# Shaping a nanobody against an L7Ae-family domain

The target is a bacterial protein annotated as containing a ribosomal protein L7Ae/L30e/S12e/Gadd45 domain, and the sequence used here may be only part of it. The site combines a β-strand, the helix and short loop leading into it, and a neighbouring helical surface with both hydrophobic and charged side chains.

Target sequence: MDDIIRLAYKAGKLSIGRTQVMKSINRSKLIIMTYDFSSKEKFVKMFKKLGKSFLIIKKSKFQLGEVLNRDEVGIISINDENFFKLLKRRLEDDMVGCWAGSELSWDSKQ

Starting nanobody (VHH, 119 residues): QVKLQESGGGLVQPGESLTLSCAVSVRGFSRYDYGWYRQAPGKQREMVASIDSAGITEYLDSVKGRFTVSRDNTKNTVKLQMNSLKPEDTAIYYCNAGVNGIGIFLMYWGQGTQVTVSS

Here is the predicted structure of the unmutated complex.
Amino acid sequence: MDDIIRLAYKAGKLSIGRTQVMKSINRSKLIIMTYDFSSKEKFVKMFKKLGKSFLIIKKSKFQLGEVLNRDEVGIISINDENFFKLLKRRLEDDMVGCWAGSELSWDSKQ
Amino acid sequence: QVKLQESGGGLVQPGESLTLSCAVSVRGFSRYDYGWYRQAPGKQREMVASIDSAGITEYLDSVKGRFTVSRDNTKNTVKLQMNSLKPEDTAIYYCNAGVNGIGIFLMYWGQGTQVTVSS
């Protein structure tokens, strides 16, 4: 995941922080929030109404900042369909592996 | 691999009805949240109706009482009944599936079906 995030950043296809993400919301393909992003619940409700895909990742604001060679970063947006498709493919593969023990949502236990 | 295929769009007169249908190809159909969104030219896509895995529905205020969303877990279909259609309902209508995992919410979209209400 971090490699795709860095590539999207270098390509100018990443919005970083609350202000940039909201300015680019019409172009957004995937929003990524850290587990310690303090406004998560408010933003989740808004993104669902706008029809936007999102993740809440196990990284802290500090850890996501390190990925981008920046200070703390709580929220980013991928604004490119191709980078989103690459990330979505990995998330779908991880969902099969990660969700196998809890639910039938991915039919991993049929 | 979620695939969604909308059908039932067309040209109608004000006051008429249409039924949109969405055929969903996915494993575990009953686990997904579904919705209908619409987009008119030059406007932002907006949620029109949604139905979650428990069958709870929500509607855009301007369509409340006129539109009804439903899901059929046996046929893997989602429907939008649209009554009393108005010219402002003219848009491309998209079927949407939302998968909700632990810390993940991915949305999958159909190609859309055009609904045109003559003015």
């Amino acid at each position: 995941m971090d490699d795709i995030i860095r590539l999207a950043y270098k390509a100018g296809k990443l919005s970083i922080g609350r202000t940039q993400v909201m300015k680019s919301i019409n172009r957004s393909k995937l929003i990524i929030m850290t587990y310690d992003f303090s406004s998560k619940e408010k933003f989740v409700k808004m993104f669902k109404k706008l029809g936007k895909s999102f993740l809440i990742i196990k990284k802290s604001k500090f850890q996501l900042g390190e990925v981008l060679n920046r200070d703390e970063v709580g929220i980013i947006s991928i604004n490119d369909e191709n980078f989103f498709k690459l990330l979505k493919r990995r998330l779908e593969d991880d969902m099969v592996g990660c969700w196998a023990g809890s639910e039938l949502s991915w039919d991993s236990k049929q | 691999q979620v695939k969604l295929q909308e059908s039932g769009g067309g040209l109608v007169q004000p006051g008429e009805s249409l039924t949109l249908s969405c055929a969903v190809s996915v494993r575990g159909f009953s686990r997904y949240d579904y919705g209908w969104y619409r987009q008119a030219p030059g406007k932002q896509r907006e949620m029109v109706a949604s139905i979650d895995s428990a069958g709870i529905t929500e509607y855009l205020d301007s369509v409340k009482g006129r539109f009804t969303v439903s899901r059929d877990n046996t046929k893997n279909t989602v429907k939008l009944q649209m009554n009393s259609l108005k010219p402002e309902d003219t848009a491309i209508y998209y079927c949407n599936a939302g998968v909700n995992g632990i810390g993940i919410f991915l949305m999958y979209w159909g190609q859309g079906t055009q609904v045109t209400v003559s003015s």

Residues are numbered sequentially along each chain, not by an antibody scheme. All structures and outcomes are computed rather than measured, and each effect comes from comparing the scores of predicted interfaces.

In the starting model, the nanobody's CDR3 lies along the target strand. Binder Gly103 and Phe105 form backbone hydrogen bonds with target Ile56 and Phe54, while binder Ile104 and Leu106 reach target Met95 and Leu91, respectively. Framework residues Tyr37 and Trp109 sit against target Gly51, and CDR1 residue Arg31 forms a salt bridge with target Glu103.

Every swap below is in the binder. Each variant is built on the running best, initially the starting design, and compared with it.

## Ile102→Gly

This CDR3 swap scores far above the starting design and becomes the running best. Isoleucine only grazes target Trp99, and glycine only grazes target Cys98, so the position offers little direct contact either way.

The pose shifts, however. Binder Val99 now meets target Trp99, binder Ile104 reaches target Leu91, and binder Leu106 reaches target Phe84. Glycine permits backbone angles that a β-branched residue resists, which may let the loop settle against the hydrophobic surface.

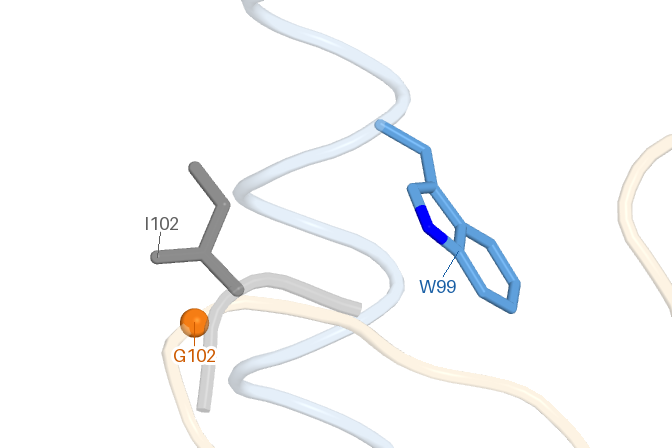
Ile102→Gly beside target Trp99, with the old side chain in gray, the new one in orange and target residues in blue. Here and below, any dashes link polar atoms that lie close in one sampled model; the description keeps to bonds found in a majority of the models.

## Gly103→Val + Leu106→Phe

Predicted binding is much weaker with this pair of CDR3 swaps, and neither is kept. Beforehand, Gly103 pairs with the backbone of target Ile56, and Leu106 nestles among target Phe84, Leu91 and Met95. Afterwards, the binder cannot be placed reliably. Both swaps add bulk at the interface, but this variant alone cannot say which is responsible.

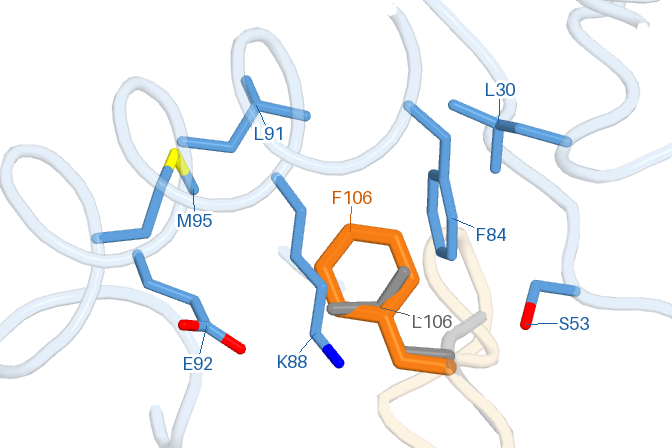
Leu106→Phe with nearby target residues, including Phe84, Lys88, Leu91 and Met95.

## Leu106→Lys

Lysine at this position is predicted to be strongly deleterious, so leucine stays. Leucine's contacts with target Phe84, Leu91 and Met95 give way to a model with no trustworthy binding mode. Placing a charged amine among nonpolar side chains carries a large desolvation cost, which is a plausible explanation.

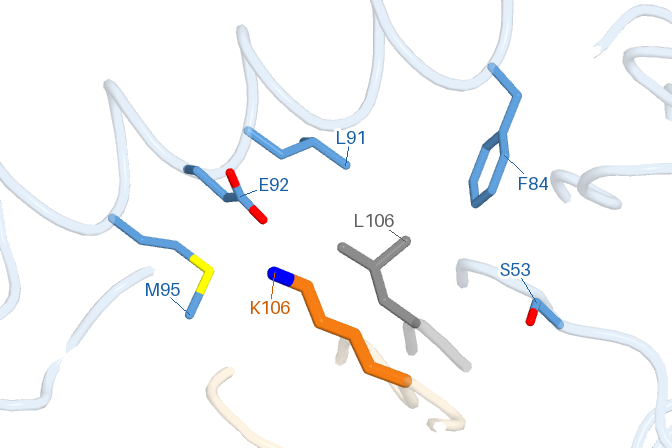
Leu106→Lys among target Ser53, Phe84, Leu91, Glu92 and Met95.

## Asn100→Arg

This CDR3 variant is superior by the score and takes over as the running best. Asparagine makes only glancing contact with target Lys48, Met95 and Trp99. With arginine, the binder backbone hydrogen-bonds to target Trp99, and the residue also rests against target Asp107.

Arginine's reach and the new hydrogen bond may help secure the loop. Its positive charge also comes close to that of target Lys48, but any repulsion appears to be outweighed.

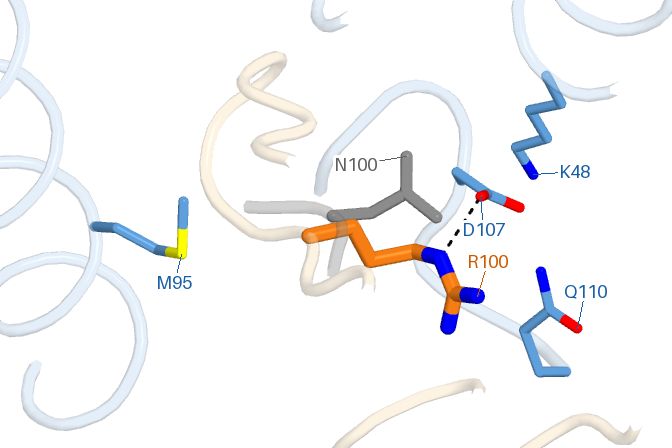
Asn100→Arg near target Lys48, Met95, Asp107 and Gln110.

## Phe105→Val

The valine variant scores below the running best and is set aside. Phenylalanine, in the middle of the paired CDR3 segment, lies against target Lys48 and Phe54. Valine retains the backbone hydrogen bond and contact with Phe54 but no longer reaches Lys48.

Binder Arg100 picks up target Lys109, while binder Met47, Met107 and Tyr108 lose contact with target Lys49, Lys48 and Lys88, respectively. Valine suits β-strands, yet it seems too small to cover the hydrocarbon stem of Lys48 as a ring does.

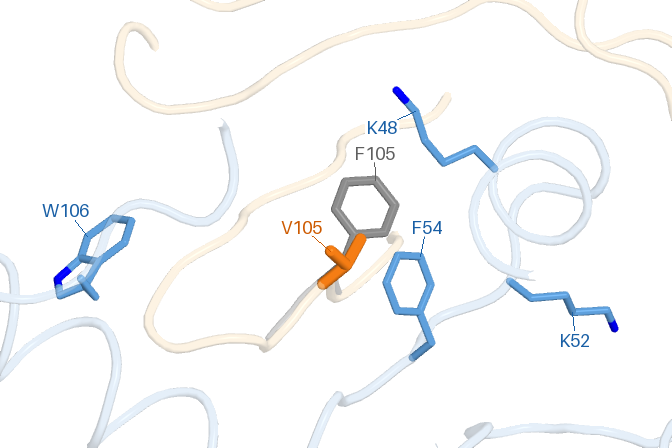
Phe105→Val with target Lys48, Lys52, Phe54 and Trp106.

## Gly103→Tyr + Met107→His

Together these CDR3 swaps make predicted binding stronger, and both are carried forward. Tyr103 keeps the backbone pairing with target Ile56 and adds packing against it, though glycine's backbone hydrogen bond to target Trp106 is gone. His107 keeps methionine's contacts with target Gly51 and Lys52 and its backbone bond to target Ser53, but leaves target Lys48.

Binder Tyr37 moves its hydrogen bonding from the backbone of target Lys48 to those of Lys49 and Gly51, and now touches target Leu50. Binder Ile104 and Tyr108 lose target Leu55 and Lys88, respectively. Either the tyrosine's packing or the rearrangement around the target loop could help, so the gain belongs to the pair.

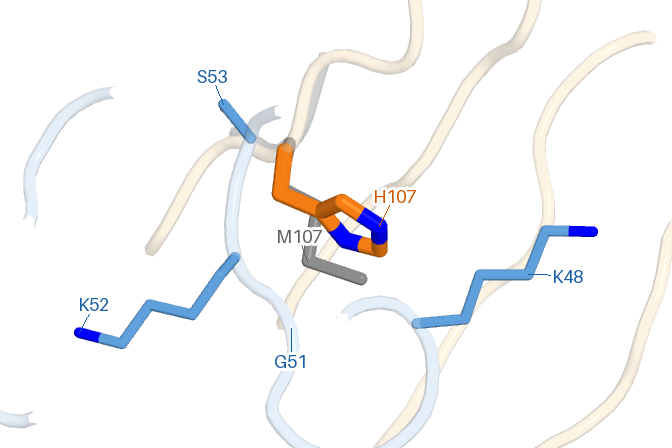
Met107→His beside target Lys48, Gly51, Lys52 and Ser53.

## Leu106→Phe

Made alone, this swap scores far below the running best and is rejected. Leucine sits among target Phe84, Leu91 and Met95, whereas phenylalanine leaves the binder's placement uncertain. Hydrophobicity alone is apparently insufficient, and a rigid, flat ring may not fit where a branched chain does. This swap could account for the earlier result with Gly103→Val, although the valine's own effect remains unknown.

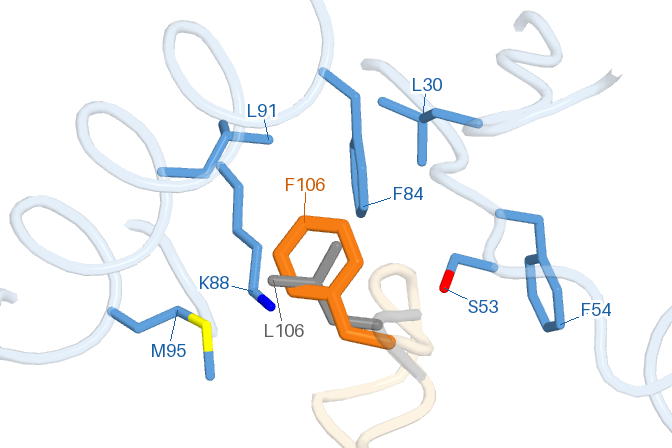
Leu106→Phe with surrounding target residues, including Phe54, Phe84, Leu91 and Met95.

## His107→Phe

This swap is predicted to be neutral, and the running best keeps histidine. Both rings contact target Gly51 and Lys52, and both residues bond through their backbone to target Ser53. Phenylalanine also reaches target Lys48, while binder Tyr37 loses its hydrogen bond to target Gly51. These changes may offset one another, and histidine's ring nitrogens seem to confer no clear advantage.

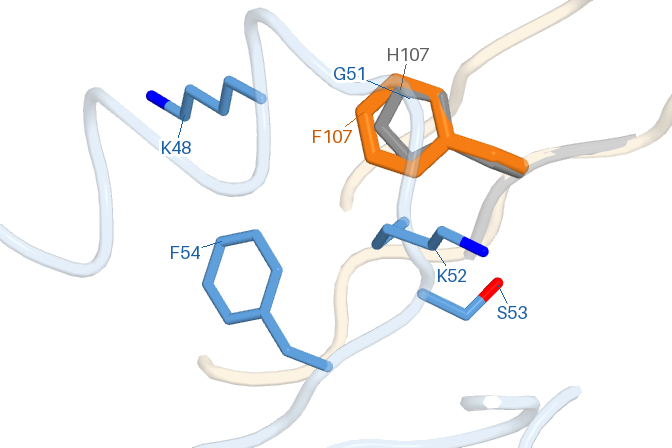
His107→Phe beside target Lys48, Gly51, Lys52, Ser53 and Phe54.

## Arg31→Thr

This CDR1 variant is greatly inferior by the score, so arginine remains. In the running best, Arg31 lies against target Trp99, and with threonine no dependable complex emerges. Arginine's long chain and flat, charged tip suit an indole ring, which threonine is probably too short to cover. That contact alone may not explain so large a drop.

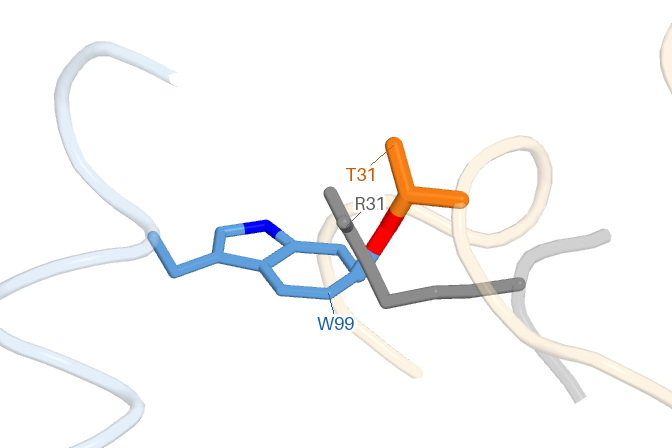
Arg31→Thr next to target Trp99.

## His107→Thr

Threonine here is predicted to be beneficial, and this variant becomes the running best. It preserves histidine's contacts with target Gly51 and Lys52 and the backbone bond to target Ser53. Its hydroxyl adds hydrogen bonds to Ser53 and to the backbone of Gly51.

Elsewhere, binder Glu58 in CDR2 forms a salt bridge with target Lys49, and binder Tyr108 regains target Lys88. A hydroxyl held close to the main chain appears well matched to the polar groups where the target loop enters the strand.

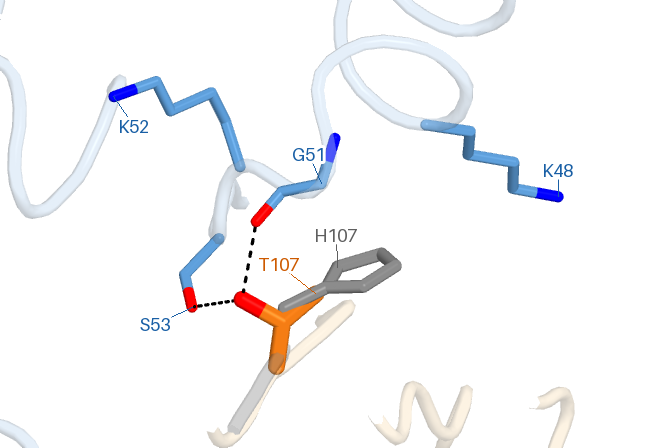
His107→Thr with target Lys48, Gly51, Lys52 and Ser53.

## Leu106→Phe

With Thr107 in place, this swap again makes predicted binding much weaker and is dropped. This time the model offers a pose to inspect. Leucine contacts target Phe84, Leu91, Glu92 and Met95. Phenylalanine keeps Phe84 and Glu92 but exchanges Leu91 and Met95 for target Lys88.

Binder Ile104 regains target Leu55, but binder Val99 loses target Met95 and Trp99, and binder Arg31 also leaves that tryptophan. The ring seems to sit differently from leucine and lever neighbouring residues off the hydrophobic surface.

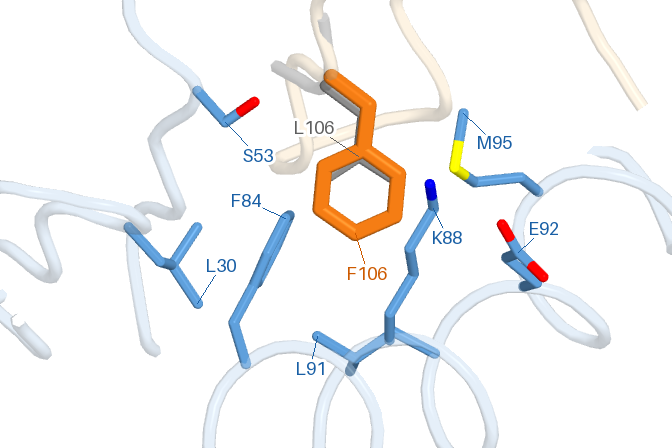
Leu106→Phe near target residues including Phe84, Lys88, Leu91, Glu92 and Met95.

## Thr107→Gln

Glutamine is inferior to threonine by the score and is not adopted. Contact with target Gly51 and Lys52 survives, as does the backbone bond to target Ser53. The side-chain hydrogen bonds disappear, along with the salt bridge between binder Glu58 and target Lys49. Glutamine is polar too, but its amide probably sits too far out to reach the hydroxyl's partners.

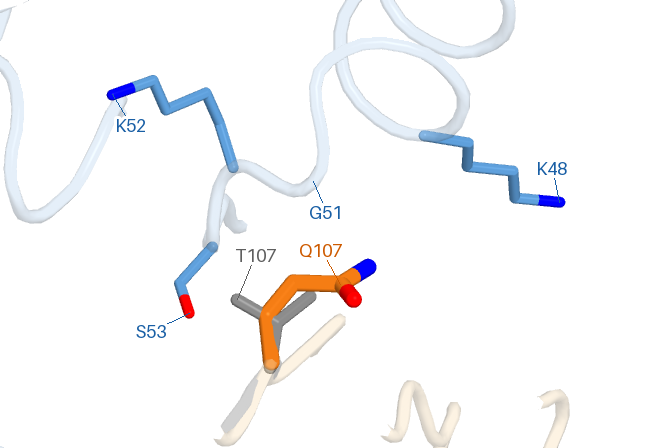
Thr107→Gln alongside target Lys48, Gly51, Lys52 and Ser53.

## Arg100→Ile

This variant scores below the running best, which retains arginine. By now, arginine's only clear contact is its backbone hydrogen bond to target Trp99. Isoleucine preserves that bond and adds contact with target Trp106, as does binder Tyr103. The contacts do not explain the decline, and they caution against crediting arginine's earlier gain to the backbone bond alone.

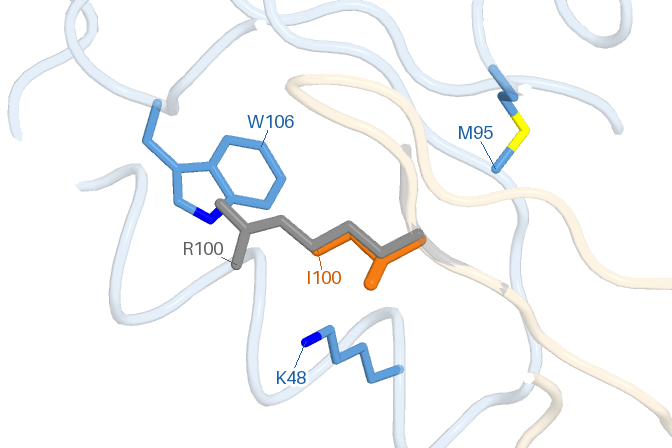
Arg100→Ile near target Lys48, Met95 and Trp106.

## Phe105→Pro

Proline is predicted to be highly deleterious and is discarded. Phenylalanine covers target Lys48 and Phe54 and pairs with the Phe54 backbone, whereas the proline variant has no credible docked arrangement. Proline lacks an amide hydrogen and fits poorly within a β-strand. It probably disrupts the pairing as well as removing the aromatic surface, which would explain a larger penalty than valine's.

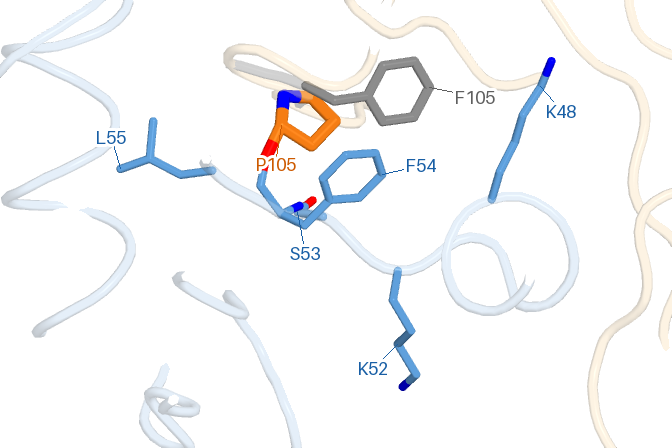
Phe105→Pro beside target Lys48, Lys52, Ser53, Phe54 and Leu55.

## Phe105→Trp

The tryptophan variant scores about level with the running best, so phenylalanine stays. The larger ring keeps the contacts with target Lys48 and Phe54, and the backbone pairing holds. Both it and binder Tyr103 gain contact with target Trp106, while binder Val99 loses target Trp99. Either aromatic appears to cover this surface adequately, with no net reward for extra size.

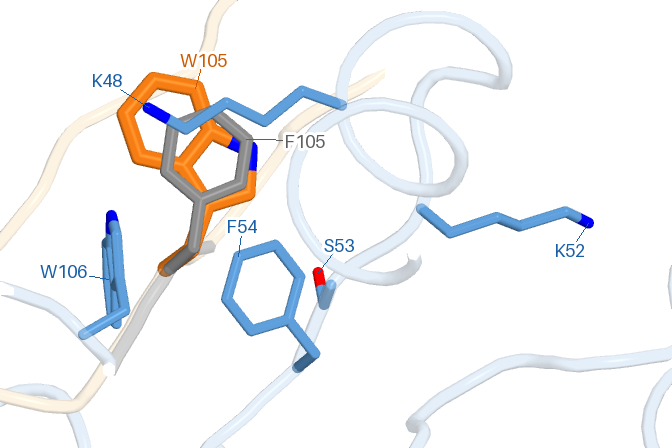
Phe105→Trp with target residues including Lys48, Phe54 and Trp106.

## Tyr103→Gly + Thr107→Phe

This combination scores far below the running best, and neither swap is retained. Gly103 still pairs with the backbone of target Ile56 but gives up tyrosine's packing. Phe107 adds contact with target Lys48 but cannot make threonine's side-chain hydrogen bonds.

Binder Trp109 gains a hydrogen bond to the backbone of target Gly51 as binder Tyr37 loses its own. Binder Met47 and Glu58 both lose target Lys49, and binder Arg100 again approaches the like charge of target Lys48. Phenylalanine earlier matched histidine at position 107, and threonine surpassed histidine, so that swap probably contributes. The share due to each remains unresolved.

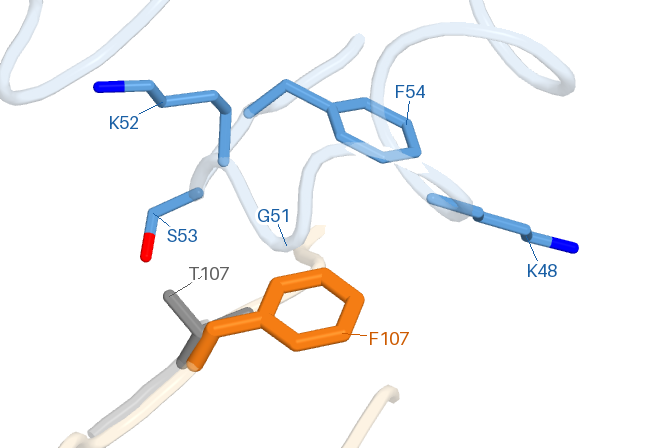
Thr107→Phe against target Lys48, Gly51, Lys52, Ser53 and Phe54.

## The resulting design

The overall best is the His107→Thr variant, which differs from the start by Asn100→Arg + Ile102→Gly + Gly103→Tyr + Met107→Thr. It scores far above the starting design, and its interface is predicted with confidence.

Final sequence: QVKLQESGGGLVQPGESLTLSCAVSVRGFSRYDYGWYRQAPGKQREMVASIDSAGITEYLDSVKGRFTVSRDNTKNTVKLQMNSLKPEDTAIYYCNAGVRGGYIFLTYWGQGTQVTVSS

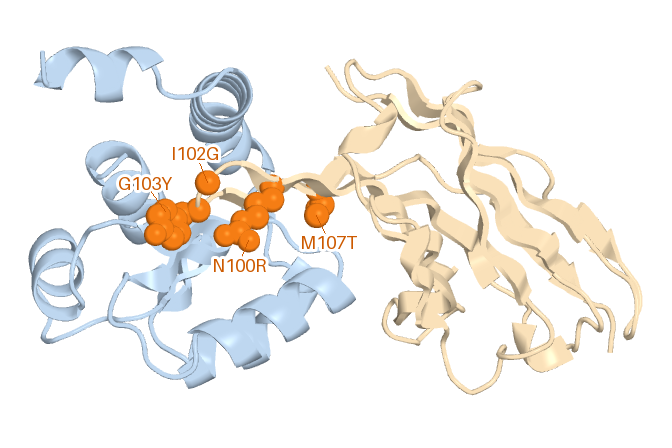
The whole final complex, with the target in pale blue, the binder in pale orange and side chains that differ from the start as orange spheres.

## What the predictions favor against this target

The predictions favor a CDR3 that pairs with the target strand at Phe54 and Ile56 and places suitable side chains on either side. On one side, binder position 106 calls for leucine against target Phe84, Leu91 and Met95, with binder Val99 and Ile104 also covering the hydrophobic surface. On the other, position 105 calls for phenylalanine or tryptophan across target Lys48 and Phe54.

At binder position 107, threonine's short polar side chain is favored for hydrogen bonding to target Gly51 and Ser53. Glycine is preferred to isoleucine at 102, and arginine is preferred at both 31 and 100, near target Trp99. Tyr103 packs against target Ile56, though its benefit is never isolated. In the final model, binder Tyr37, Met47 and Glu58 engage the region around target Lys49, and binder Tyr108 hydrogen-bonds to target Glu92.

The changes to avoid are phenylalanine or lysine at binder position 106, proline or valine at 105, threonine at 31, isoleucine at 100, and glutamine or a ring in place of Thr107.